Student: The target is the bacterial protein ElaA: MKWKDLHHSELSTSDLYQLLALRNQVFIVEQQCVYQDIDGADLLGNNRHLLGFIDGELAAYSRLLVPEDQQQPLSIGRVIVAPFARGRQLGHQLLKQTLLVCSLHYPERSLYLSAQSHLQGFYAAQGFVVCTEPYSEDGIEHIGMELQVAKQ

The starting minibinder is: NKKYSDKELQEMLRKLAKQLFEQTISKEEAEEEFKRLEELVKGSERLMRLFFRLLNIFRAMVKNGFSFKN

All structures here are modeled, so every effect on binding is a prediction, not a measurement.

The first design gives the binder asparagine in place of Gln23, glutamate in place of Leu54 and leucine in place of Phe66. What happens?

Tutor: Predicted affinity is far lower, and the binder has no reliable placement. Its loop residue Phe66 originally rests against the target's His92, Gln93 and Lys96, while Gln23 and Leu54 only graze the surface. Losing the ring or putting a charge near the target's Leu100 could each hurt, but the mutations can't be separated.

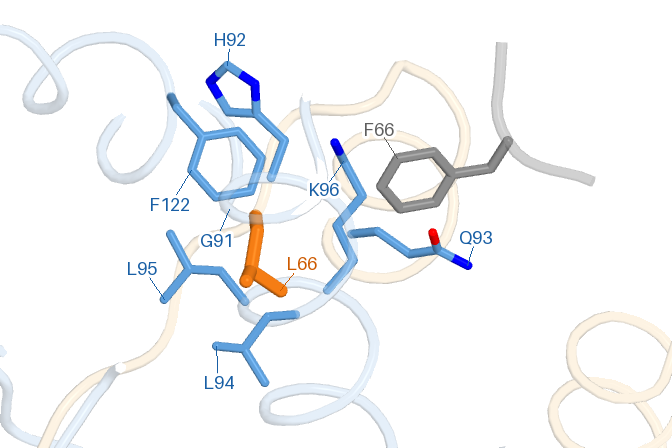
Leucine in place of Phe66, overlaid on the earlier pose near target His92, Gln93 and Lys96, with the old side chain gray, the new one orange and target residues blue. In every panel, a dashed line is a polar contact in that particular model; the text follows the consensus of the predictions, so the two can differ.

Student: What about alanine in place of Lys35, tyrosine in place of Phe52 and methionine in place of Arg53?

Tutor: This is a poorer predicted binder, with an uncertain pose. Of these positions, only Arg53, in helix 3, steadily touches the target, hydrogen-bonding to the Pro107 backbone and leaning on Leu147. Methionine's side chain cannot donate that bond, which makes it the likeliest cause.

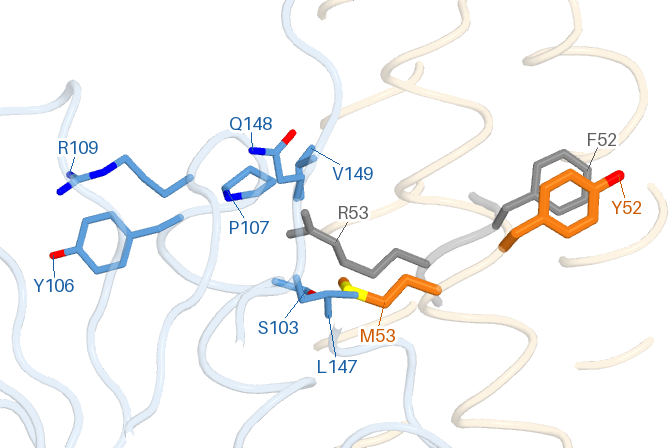
Methionine in place of Arg53 and tyrosine in place of Phe52, near target Pro107, Arg109 and Leu147.

Student: And arginine in place of the binder's Leu50?

Tutor: Computed binding goes up, and this becomes the baseline. Leucine touches the target's Pro107, while arginine also reaches Glu108. A long polar side chain probably suits that acidic loop better, even though the binder's Arg46 loses its salt bridge to Glu108.

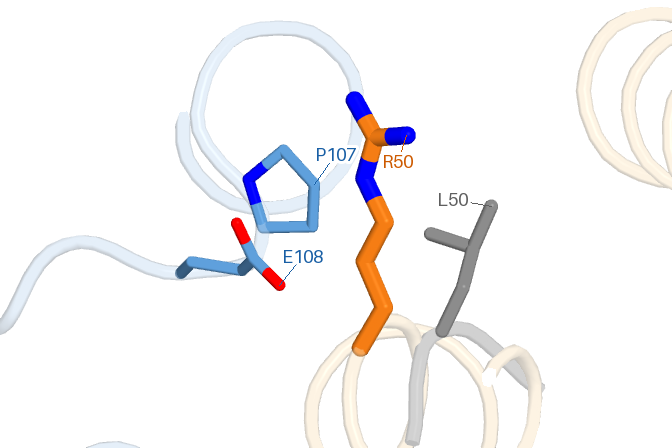
Arginine in place of Leu50 beside target Pro107 and Glu108, with the old binder overlaid on the new pose.

Student: Next come leucine in place of Arg53, glutamine in place of Leu54 and glutamate in place of Phe66.

Tutor: Together they are predicted to be very harmful, leaving no trustworthy pose. In the baseline, Arg53 hydrogen-bonds to the target's Ser103 and the backbone of Tyr106 and Arg109, which leucine cannot do. Leu54 against the target's Ser103 and Phe66 against His92 and Lys96 also turn polar, so the damage may be shared.

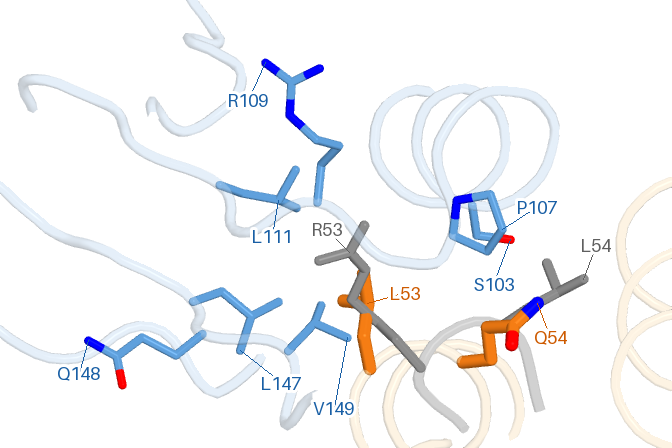
Leucine in place of Arg53 and glutamine in place of Leu54, near target Ser103, Arg109 and Leu147.

Student: How about tyrosine in place of Phe52, glycine in place of Ala60 and aspartate in place of Asn64?

Tutor: Predicted affinity is much higher, so all three enter the baseline. Asn64, in helix 3, only brushes the target's Lys96, whereas aspartate forms a salt bridge with it and a hydrogen bond to His92. Gly60 makes only glancing contact, Tyr52 gives up phenylalanine's contact with the target's Ala150, and Arg46 regains its salt bridge. The new charge pair is a plausible explanation, though it isn't tested alone.

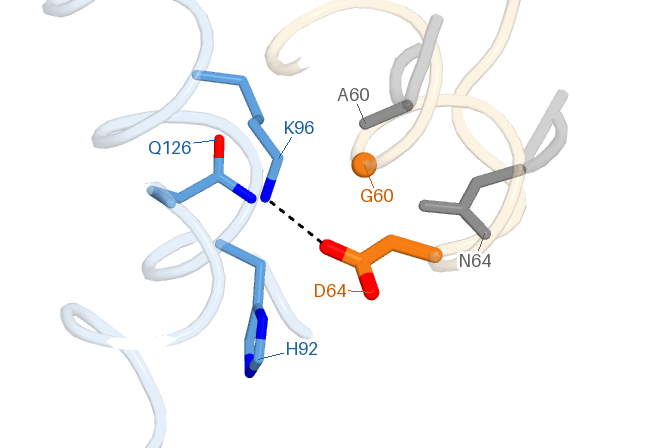
Aspartate in place of Asn64 and glycine in place of Ala60 near target His92, Lys96 and Gln126, with the old binder overlaid on the new pose.

Student: Then glutamine in place of Arg50, proline in place of Lys69 and glutamine in place of Asn70?

Tutor: That is a better predicted binder, and all three carry forward. Gln50 still lies against the target's Pro107 and Glu108, with a hydrogen bond to Glu108 where arginine has a salt bridge in the preceding baseline. The binder's Arg49 also picks up the target's Val149. Neither tail position makes lasting contact before or after. Position 50 apparently needs no charge, but the contacts don't settle where the gain comes from.

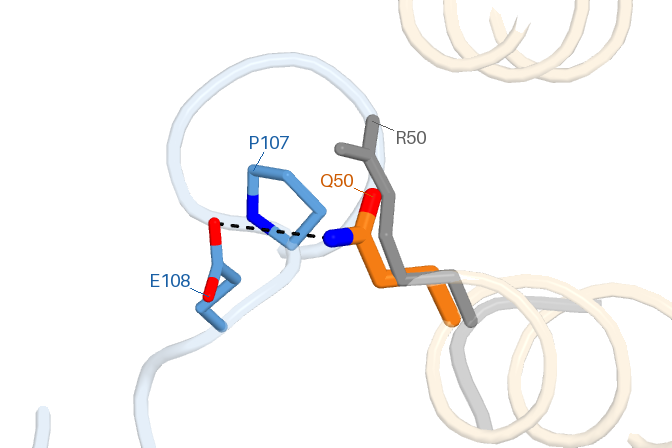
Glutamine in place of Arg50, beside target Pro107 and Glu108.

Student: What does tyrosine in place of Phe66 do?

Tutor: It is predicted to be harmless but no improvement, so the baseline stays. The ring keeps the target's Gln93, loses His92 and Lys96, and gains a hydrogen bond to Gln97. The new bond seems to offset the lost packing.

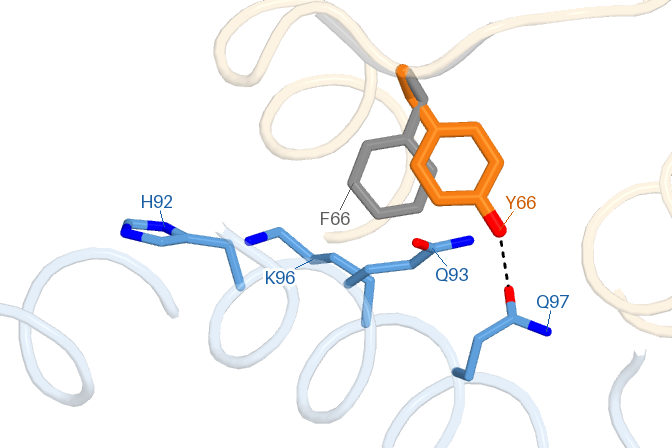
Tyrosine in place of Phe66, near target His92, Gln93, Lys96 and Gln97.

Student: And glutamine in place of Phe21?

Tutor: Computed binding goes down. Phe21, in helix 1, fills a largely hydrophobic patch formed by the target's Trp3, Asp5, Leu50, Gln97, Leu100 and Val101. Glutamine keeps the backbone hydrogen bond to Gln97 and adds a bond to Asp5, but packs only against Asp5 and Leu100. A polar bond seems a poor trade for the ring's broad coverage.

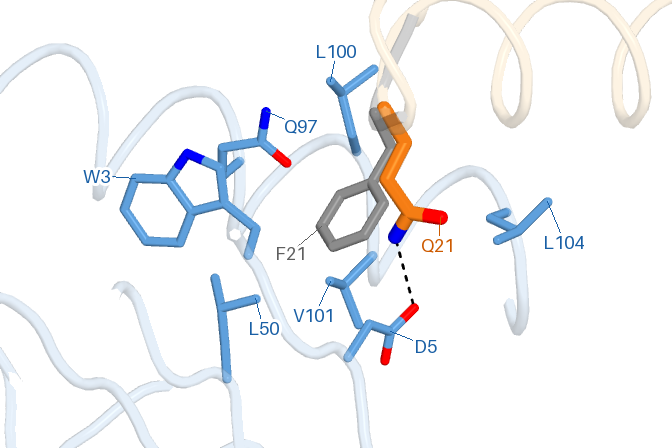
Glutamine in place of Phe21, among target Trp3, Asp5, Leu50, Gln97, Leu100 and Val101.

Student: What about glutamate in place of Arg53?

Tutor: Predicted affinity is drastically lower, and no dependable pose emerges. In this baseline arginine donates a hydrogen bond to the backbone of the target's Arg109. Glutamate cannot, and it would bring negative charge toward backbone oxygens and the target's Glu108. Here a lone mutation shows that position 53 matters.

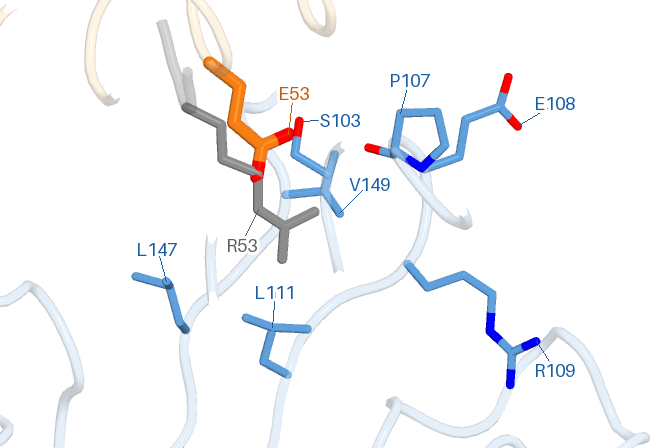
Glutamate in place of Arg53, near target Pro107, Glu108 and Arg109.

Student: Suppose the binder has phenylalanine in place of Tyr52, alanine in place of Gly60 and asparagine in place of Asp64.

Tutor: Restoring those starting residues is predicted to be harmful. Phe52 sits closer against the target's Gln152, and Ala60 against Lys96, but Asn64 loses the Lys96 salt bridge and only skims His92. The extra packing apparently doesn't make up for the charge pair.

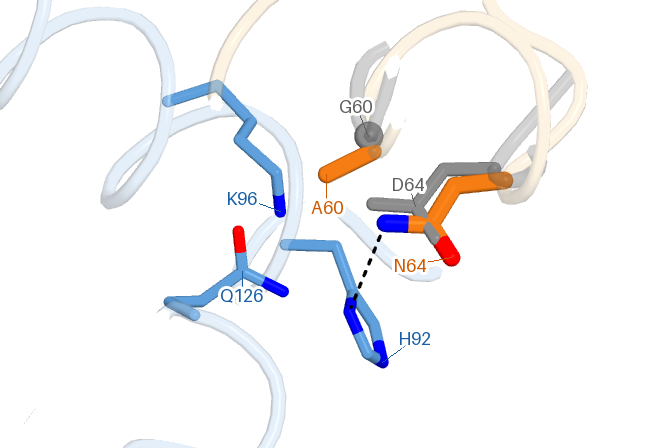
Asparagine in place of Asp64 and alanine in place of Gly60, near target His92, Lys96 and Gln126.

Student: And proline in place of Glu45, serine in place of Gly60 and glutamate in place of Asp64?

Tutor: Computed binding is about level, and the baseline stands. Glu64 preserves the salt bridge to the target's Lys96 and hydrogen-bonds to His92, suggesting either acid serves. Ser60 adds hydrogen bonds to the target's Lys96 and Gln126 without net benefit to the design. Position 45 has no persistent contact either way.

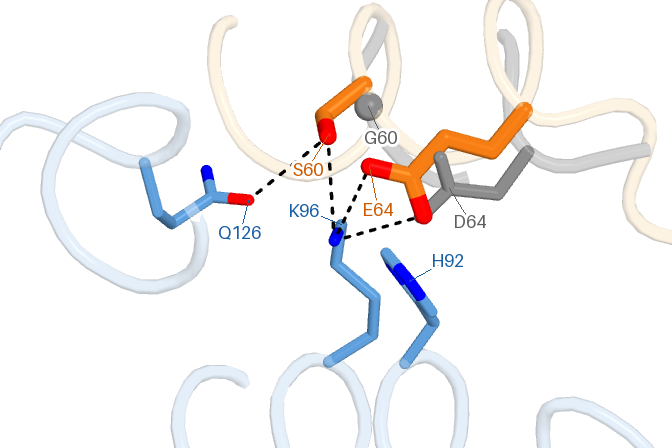
Glutamate in place of Asp64 and serine in place of Gly60, near target His92, Lys96 and Gln126.

Student: How does valine in place of Ala17 fare?

Tutor: Predicted affinity is essentially unchanged, so alanine stays. This helix 1 position touches the target's Leu104, and valine extends to Leu100 and Ser103. Meanwhile the binder's Gln50 loses its hydrogen bond to Glu108. There seems to be room for valine, but no overall reward.

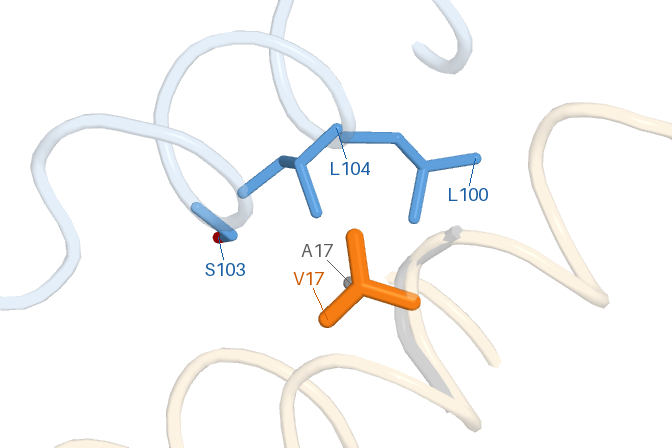
Valine in place of Ala17, near target Leu100, Ser103 and Leu104.

Student: And phenylalanine in place of Ile57?

Tutor: It makes a far poorer predicted binder. Ile57, in helix 3, nestles against the target's Leu99 and Leu100. The ring keeps Leu99 but swaps Leu100 for Leu147, and the binder's Phe66 comes away from Lys96. Both side chains are hydrophobic, so shape is the likely problem: the bulkier ring may disturb how the binder sits.

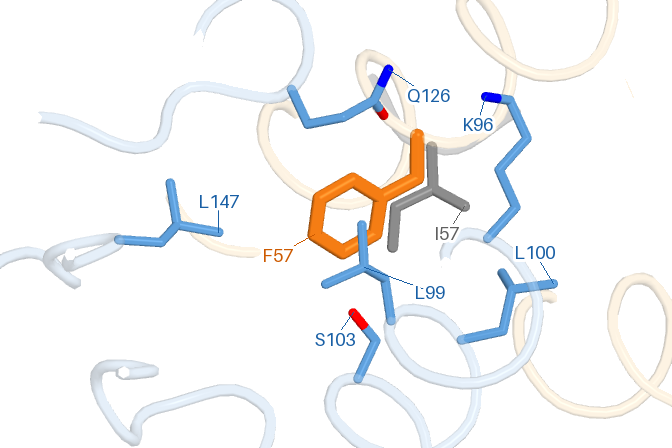
Phenylalanine in place of Ile57, near target Leu99, Leu100 and Leu147.

Student: What about phenylalanine in place of Tyr52, asparagine in place of Asp64 and tryptophan in place of Phe66?

Tutor: Computed binding drops. Phe52 lies against the target's Ala150 and Gln152, Trp66 trades His92 for Gln97, and the binder's Met61 loses Leu100. Asn64 touches His92 but again forfeits the Lys96 salt bridge. Phe52 and Asn64 also occur together in an earlier poorer design, so tryptophan need not be the cause.

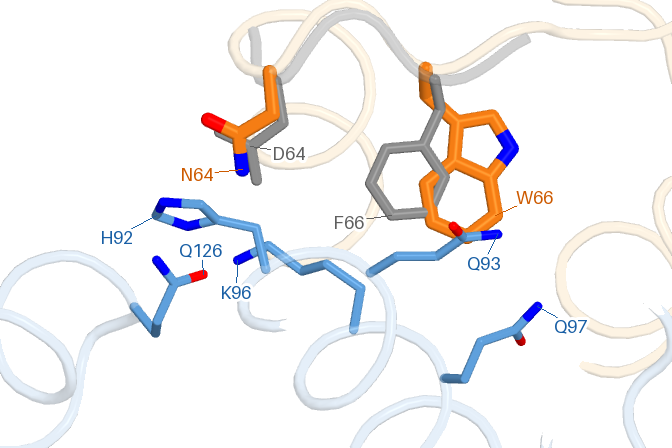
Tryptophan in place of Phe66 and asparagine in place of Asp64, near target His92, Gln93, Lys96 and Gln97.

Student: Now serine in place of Gln10, histidine in place of Phe21 and methionine in place of Arg53?

Tutor: Predicted affinity is much lower. Position 10 is marginal before and after. His21 hydrogen-bonds to the target's Gln97 but packs only on Leu100, while Met53 touches Leu147 and Val149 without the backbone bond to Arg109. The binder's Gln50 also loses Glu108. New contacts from its Arg14 and Ala17 don't rescue the design, probably because two anchors weaken at once.

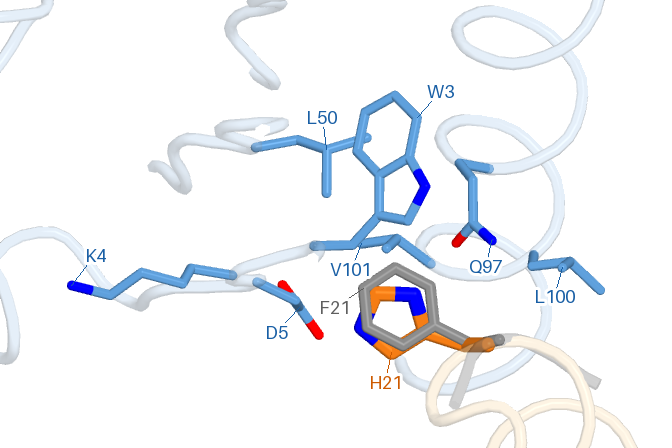
Histidine in place of Phe21, near target Trp3, Gln97, Leu100 and Val101.

Student: And alanine in place of Leu20, histidine in place of Gln50 and arginine in place of Ile57?

Tutor: Computed binding falls sharply, and the binder's position is unresolved. Alanine shortens a side chain resting on the target's Leu100, histidine replaces a partner of Glu108, and arginine would push charge against Leu99 and Leu100. That last mismatch looks severe, but any of them may contribute.

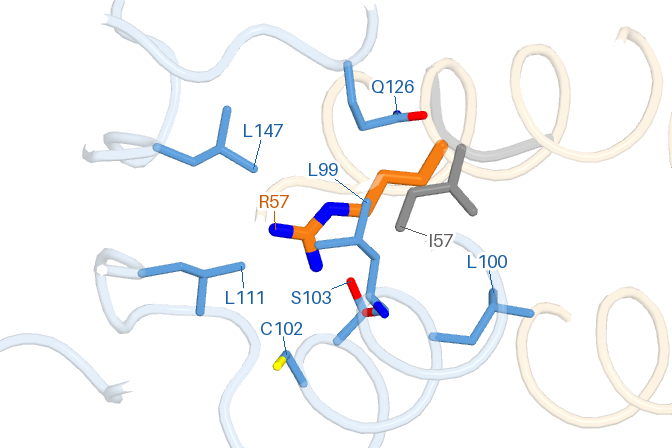
Arginine in place of Ile57, overlaid on the earlier pose near target Leu99, Leu100 and Leu147.

Student: Which design is best overall?

Tutor: The baseline carrying Gln50, Tyr52, Gly60, Asp64, Pro69 and Gln70. It is a far better predicted binder than the start, with a confidently modeled interface: NKKYSDKELQEMLRKLAKQLFEQTISKEEAEEEFKRLEELVKGSERLMRQFYRLLNIFRGMVKDGFSFPQ

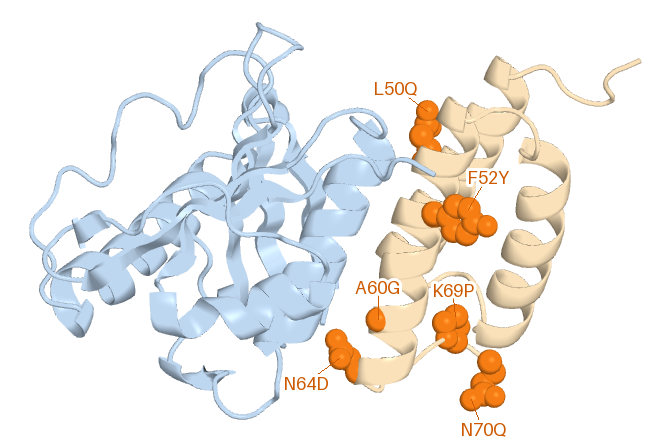
The final complex, with the target pale blue, the binder pale orange and side chains that differ from the start as orange spheres.

Student: So what does ElaA want from a binder?

Tutor: The predictions favor hydrophobic cover for the target helix bearing Leu99, Leu100 and Leu104, supplied by the binder's Ala17, Leu20, Phe21, Ile57 and Met61. Position 21 does best with phenylalanine, and position 57 with compact, branched isoleucine.

Around that core, they favor polar partners: Arg53 donating to the backbone of the target loop around Arg109, Arg46 and Gln50 meeting the target's Glu108, and an acid at position 64 facing the target's Lys96 and His92. Phenylalanine or tyrosine serves at position 66, though the support for positions 20 and 64 comes only from combined mutations.

They argue against polar replacements for Phe21, a bulky ring or probably a charge at position 57, and giving up Arg53, especially for an acid. Extra contacts alone don't ensure higher predicted affinity, so those anchors come first.